The target is the bacterial osmotically inducible protein OsmC: MKLFEGNSLKGKVGVYPLTAENLLRIGLALCTYLKLQKGMGEPLLAAKDLNFVTLSISLGFMAGGGNVLREGADVKLKWEPHGEEGRLLIEGMEEYEIKMVESIMFSRYNMPRAEGEEVGKIWIQDSSL

The starting binder is a nanobody, numbered sequentially along its chain: QVQLVESGGGLVQAGGSLRLSCAASESIFRLLQIGWFRQAPGPEREFVATIFSDDGSKYYRNSVKGRFTISRDNAKNTVYLQMNNMKPEDTAVYYCAAASLSGSTVSSLKLYWGQGTQVTVSS

The predicted pose of the binder on its target:
Amino acid sequence: MKLFEGNSLKGKVGVYPLTAENLLRIGLALCTYLKLQKGMGEPLLAAKDLNFVTLSISLGFMAGGGNVLREGADVKLKWEPHGEEGRLLIEGMEEYEIKMVESIMFSRYNMPRAEGEEVGKIWIQDSSL
Amino acid sequence: QVQLVESGGGLVQAGGSLRLSCAASESIFRLLQIGWFRQAPGPEREFVATIFSDDGSKYYRNSVKGRFTISRDNAKNTVYLQMNNMKPEDTAVYYCAAASLSGSTVSSLKLYWGQGTQVTVSS
Repeated sequence: MKLFEGNSLKGKVGVYPLTAENLLRIGLALCTYLKLQKGMGEPLLAAKDLNFVTLSISLGFMAGGGNVLREGADVKLKWEPHGEEGRLLIEGMEEYEIKMVESIMFSRYNMPRAEGEEVGKIWIQDSSL
Repeated sequence: QVQLVESGGGLVQAGGSLRLSCAASESIFRLLQIGWFRQAPGPEREFVATIFSDDGSKYYRNSVKGRFTISRDNAKNTVYLQMNNMKPEDTAVYYCAAASLSGSTVSSLKLYWGQGTQVTVSS
């Protein structure tokens, strides 16, 4: 199963593959990859523009125990709207890493979830929200 | 017991070519991906190239595209890295690595590493 072309994912907001449920799974898989294969003890994601797509991914990332910043992380989400559709980019990752994230999503692997205080946080105190 | 063994490293003049081999046990060769990373003086290993076992797709670091080619020989359980038009900045210890993905919640995303082979490109 394939979602991304390189580092980008296109679609209409609210329609598969850009449903909230699927975007949460992308976020969880991204966190899982960074934590377990890249060895990041505290995975970090930057999401400067907080909208339906990037926020849904961010919530999945937090469910894996990762933290989300507006800026300052090497892995970054960018949303480029194009009318009723748009393009999500995951910057700061090689294309093979995106394929690995997809492999985690579509495998039978049960992605670990953080519990209680281990659930990640998002810093949204910037007045630009 | 030996899982990944690199060979083919050495000294080469700038503009020259070198071919690395990574011999893998049958169990490791069947993992999701096998590829190459390198480490110049400094703490971080950087991605060079990898090939996925499921669909044969190949991925390269941008700085080596067009110069390096990864391939696999299923009969020999071996992955190759052909390095052409080499540059001094390619000087590094090159590591073969394989990544697993299993259906277990405990051990799915393990990286297996070889011992490394030195590649030196003289100017």

All structures and outcomes here are computed predictions, and none has been tested by experiment.

The binder's F52, in CDR2, rests against the target's Y96 and K99. Would F52->Q be a predicted upgrade for binding? No, a downgrade. The nanobody docks differently, and Q52 only grazes the target's S103. A polar amide probably cannot replace a broad ring against tyrosine and the carbon stem of lysine. The starting design remains the running best.

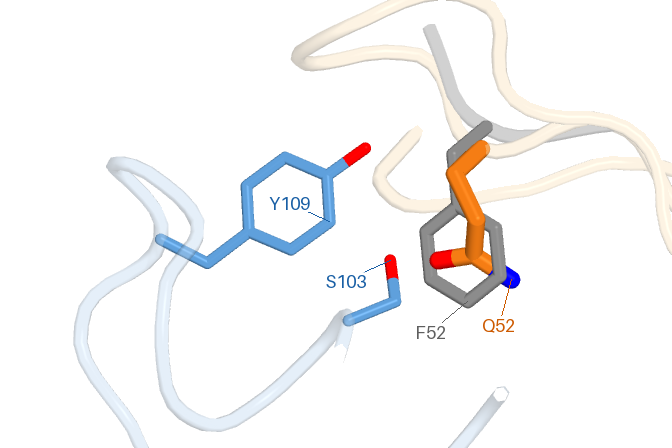
F52->Q near the target's S103 and Y109, with the old binder laid onto the new pose, the old side chain gray, the new one orange and target residues blue. The close-ups each come from a single predicted structure, whose polar contacts are dashed; only those that persist from model to model count as bonds in the text.

In CDR3, the binder's S108 just brushes the target's Y109. Would S108->I make for a poorer binder in the prediction? No, a better one. I108 lies against the target's L36 and Y109, likely giving these hydrophobic groups more cover than serine could. The binder's L32 also gains the target's S103, while its L109 trades I104 for M100. This variant becomes the running best.

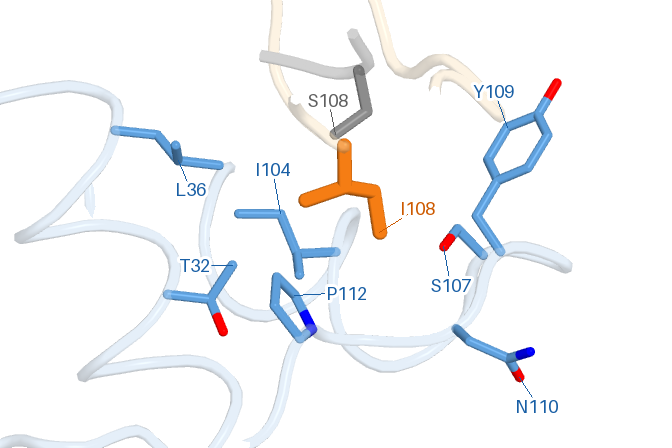
S108->I among the target's T32, L36, I104, S107, Y109, N110 and P112.

The binder's Q33, in CDR1, presses on the target's M100. Is Q33->S harmful or helpful to modelled binding? Helpful, apparently, and the swap is kept. Serine hardly reaches M100, but the binder's A99 now meets it. The shorter side chain may let the methionine settle against a nonpolar partner.

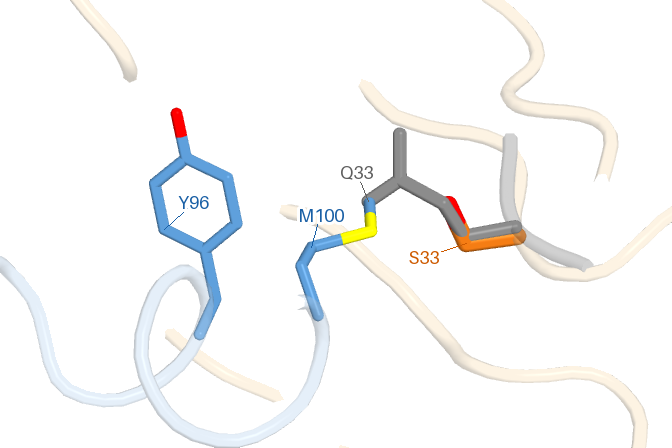
Q33->S beside the target's Y96 and M100.

Within the binder's CDR3, A99 touches the target's M100, L101 touches S103 and Y109, and L111 skims Q37. Is A99->V + L101->F + L111->E predicted to be better, worse or a tie? Far worse. No reliable bound arrangement emerges, so there are no new contacts to read and no way yet to divide the blame. All three swaps are dropped.

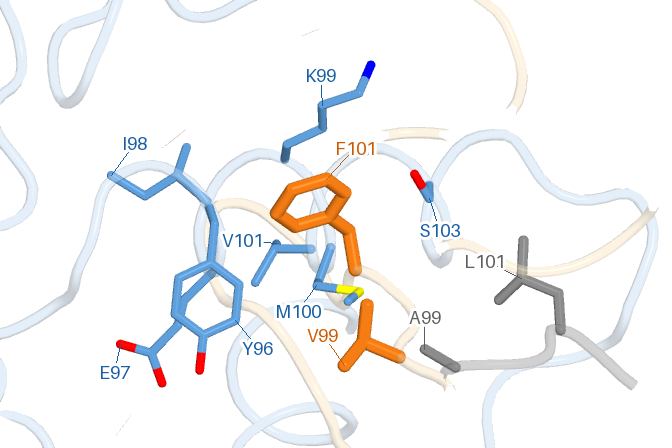
A99->V and L101->F by the target's Y96 through V101 and S103, with the variant laid onto the earlier design's pose.

Take the binder's A99 and L101 again, with V106, a CDR3 residue that has no lasting target contact. Is A99->V + L101->F + V106->N enhancing, neutral or detrimental for predicted affinity? Enhancing, and this is the new running best. In a shifted pose, V99 spans the target's L36 and M100, F101 meets I104, S107 and Y109, and N106 stays clear. The binder's R30 and S107 pick up the target's Y109 as its I108 lets go. Larger hydrophobic groups plausibly fill the site better, though no single swap can claim the gain. Since V99 and F101 are tolerated here, suspicion for the previous variant falls on L111->E.

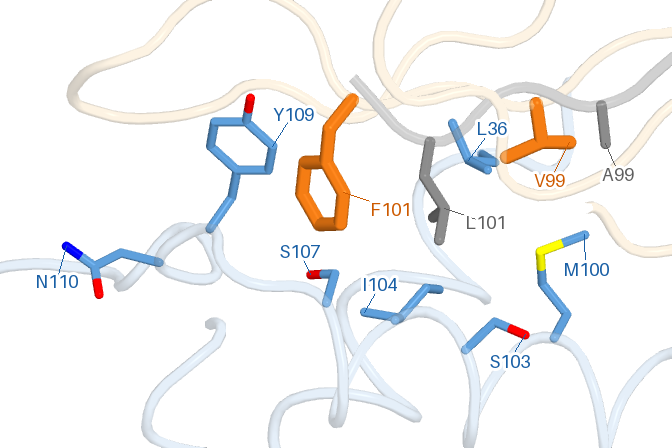
A99->V and L101->F among the target's L36, M100, S103, I104, S107, Y109 and N110.

The binder's S107 now touches the target's Y109, while its K110 grazes L36 and its L111 leans on that same leucine. Would S107->R + K110->S + L111->E upgrade predicted binding? No, it is a large downgrade, with no trustworthy pose, and is discarded. Both variants carrying E111 have fared this way. A charge beside the target's L36 could be costly, but that swap is never tried alone.

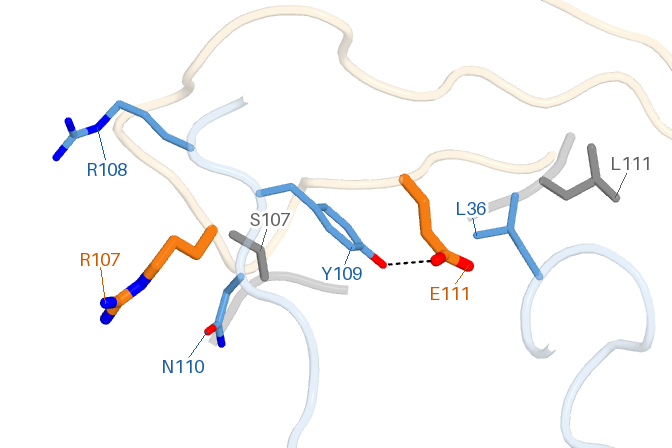
S107->R and L111->E near the target's L36, R108, Y109 and N110.

The binder's S33 has only glancing contact with the target's M100. Would going back, with S33->Q, give a poorer binder in the model? Yes, a poorer one, so serine stays. Glutamine regains the contact with M100, while the binder's S107 loses the target's Y109. Both directions of this swap now agree, suggesting that a long polar side chain crowds this spot.

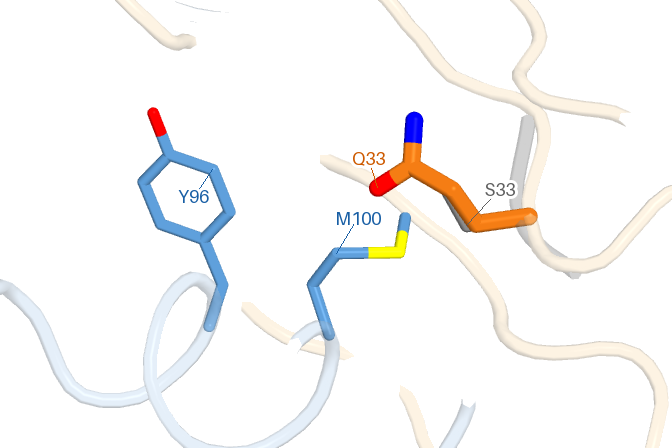
S33->Q beside the target's Y96 and M100.

In the binder's CDR2, S57 skims the target's K99 and Y59 lies across E95, Y96 and K99, while in CDR3 its S107 touches Y109. Is S57->D + Y59->H + S107->W harmful or helpful in the prediction? Very harmful, apparently. No dependable pose is found, and nothing is kept. Histidine may cover the helix less well than tyrosine, or tryptophan may be too bulky, but this variant cannot separate the causes.

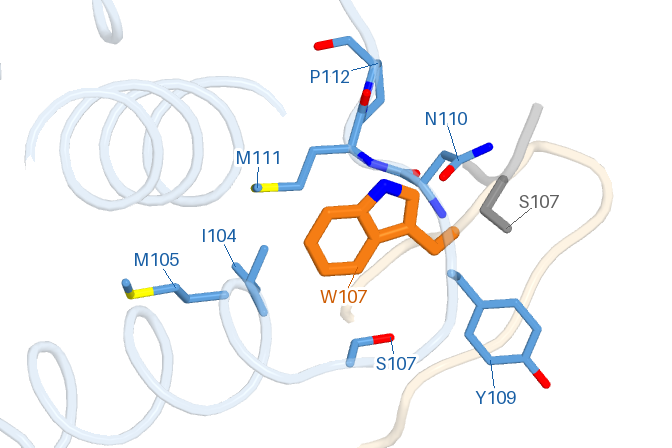
S107->W among the target's I104, M105, S107, Y109, N110, M111 and P112.

What about S57->D alone, at the binder position that only skims the target's K99: better, worse or a tie for computed binding? A tie, so the running best stands. D57 forms a salt bridge with K99, but the binder's R30 and S107 lose the target's Y109, and its F101 loses I104. The lysine already has the binder's D54 and D55 as partners, so another acid may add little. This also points toward the other two swaps in the previous variant.

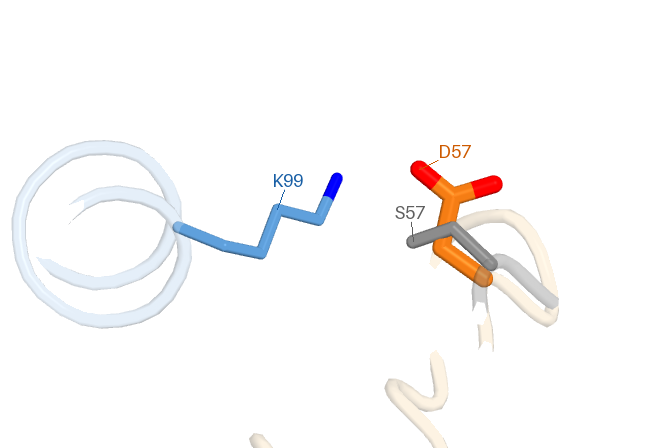
S57->D next to the target's K99.

The binder's S107 still sits against the target's Y109. How would S107->Q be classed for predicted affinity: enhancing, neutral or detrimental? Neutral, and it is not adopted. Q107 brushes the target's N110 and P112 instead, and the binder's R30 also leaves Y109. These contacts seem dispensable, although room for glutamine need not mean room for arginine or tryptophan.

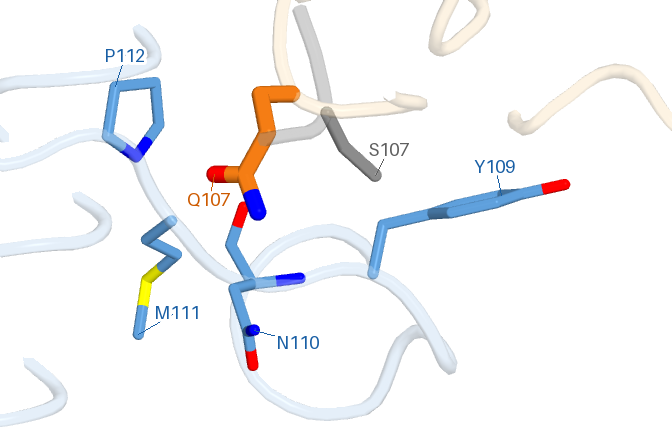
S107->Q near the target's Y109, N110, M111 and P112.

The binder's L32, in CDR1, covers the target's M100 and I104, its S57 skims K99, and its L109, in CDR3, nestles against T32, L36 and I104. Would L32->M + S57->T + L109->G be an upgrade in the model? No, a steep downgrade, and it is set aside. The pose shifts, M32 moves to the target's S103, T57 holds no contact, and G109 scarcely reaches L36 and Y109. The binder's framework F37 also loses the target's Y96. Removing two leucines from a hydrophobic patch is the likely cost, with their shares unknown.

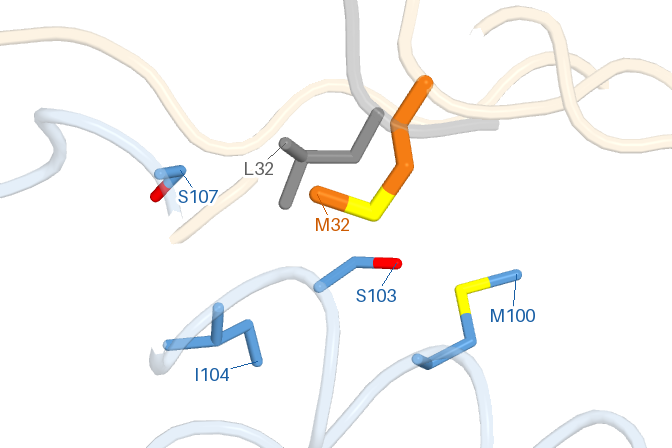
L32->M beside the target's M100, S103, I104 and S107.

The binder's D55, in CDR2, makes a salt bridge with the target's K99. Would D55->E, which keeps the charge, make a poorer predicted binder? Yes, a much poorer one, so aspartate stays. E55 finds no stable partner and the pose shifts. The binder's L32 loses the target's M100 and its F52 loses S103, though its F101 and I108 gain contacts. One extra carbon seems enough to misplace the charge.

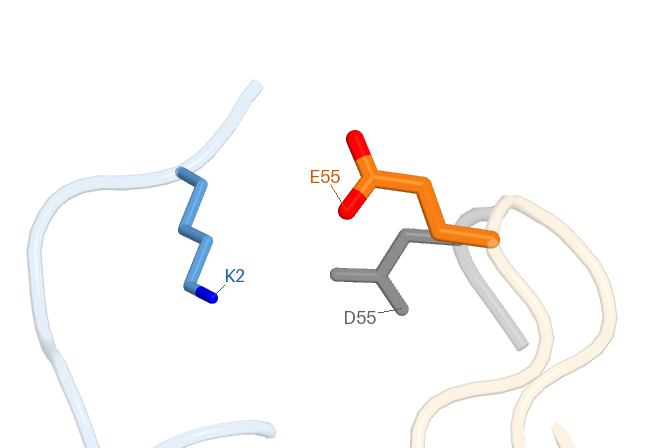
D55->E with the target's K2, the old binder laid onto the new pose.

Is D55->G, at that same binder partner of the target's K99, harmful or helpful to modelled binding? Strongly harmful, apparently, and it is dropped too. The bridge disappears and the pose shifts, with the same gains and losses as for glutamate. Since a longer acid and no side chain fare alike, aspartate's exact reach probably helps anchor the nanobody.

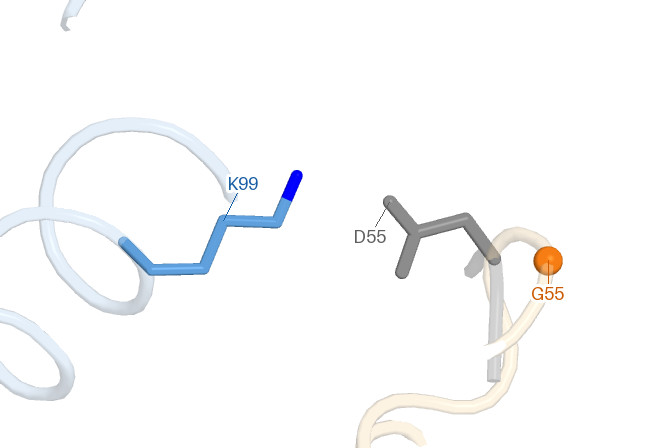
D55->G near the target's K99.

The binder's R30, in CDR1, lies against the target's Y109 and hydrogen-bonds to it, while its S104 and T105, in CDR3, make no persistent contact. Does R30->N + S104->R + T105->V come out better, worse or tied in the prediction? Better, and it becomes the running best. None of the new residues holds on to the target. However, the binder's L109 now touches the target's Y109 and forms a backbone hydrogen bond with it, while losing T32, and the binder's F101 trades I104 for R108. The benefit looks indirect, perhaps a resettling of CDR3, and cannot be assigned to one swap.

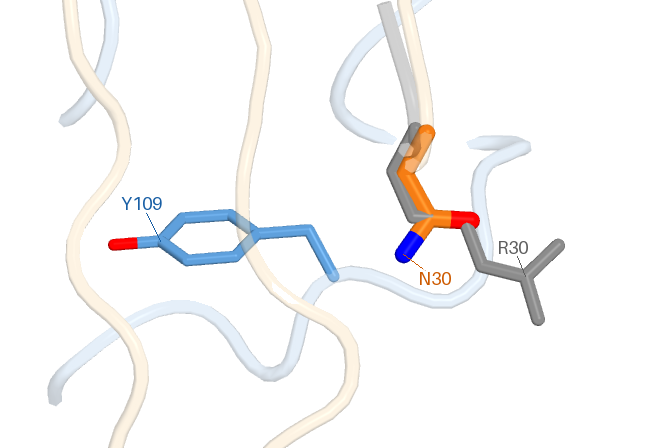
R30->N near the target's Y109.

The binder's L32 still covers the target's M100 and I104. Is L32->M by itself enhancing, neutral or detrimental for expected affinity? Detrimental, so leucine stays. M32 keeps I104 but exchanges M100 for S103. The binder's F52 loses the target's S103, its F101 loses R108, and its L109 loses the backbone hydrogen bond. Branched leucine probably fits this space more snugly than flexible methionine.

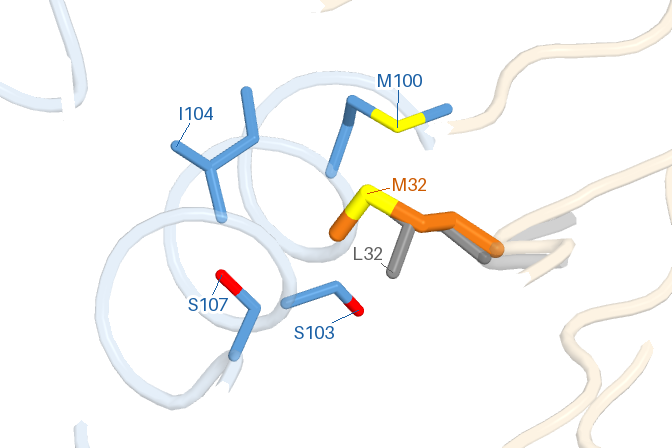
L32->M among the target's M100, S103, I104 and S107.

The best design overall carries R30->N + Q33->S + A99->V + L101->F + S104->R + T105->V + V106->N + S108->I. It has a confidently modelled interface and is predicted to bind far better than the start: QVQLVESGGGLVQAGGSLRLSCAASESIFNLLSIGWFRQAPGPEREFVATIFSDDGSKYYRNSVKGRFTISRDNAKNTVYLQMNNMKPEDTAVYYCAAVSFSGRVNSILKLYWGQGTQVTVSS

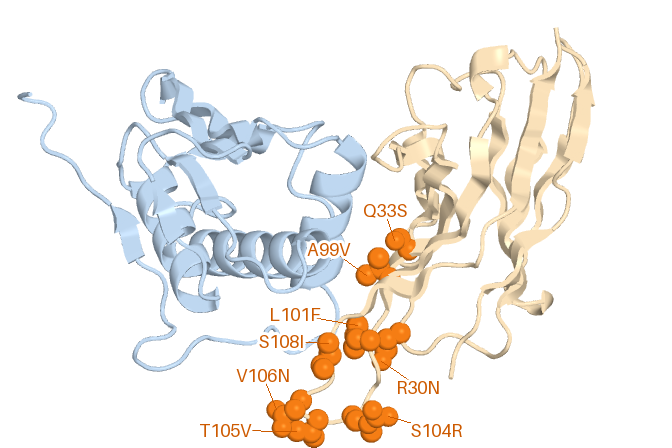
The whole final complex, with the target pale blue, the binder pale orange and side chains that differ from the start as orange spheres.

What, then, does OsmC want? The predictions favor hydrophobic cover for its helical L36, M100 and I104, supplied by the binder's L32, V99, L109 and L111, with a small serine at binder position 33. Isoleucine is preferred to serine at binder position 108, though its direct contacts fade in later poses. The target's loop at S107 to Y109 takes the ring of the binder's F101 and a backbone hydrogen bond from its L109. The target's Y96 is met by the binder's F37, F47, T50 and Y59, and its K99 by the rings of F52 and Y59 and the short acids D54 and D55.

The predictions argue against glutamine at binder positions 33 and 52, methionine at 32, and lengthening or removing the acid at 55. They cast doubt on E111 and G109 in the binder, both seen only alongside other swaps, and show no reward for a third acid beside the target's K99.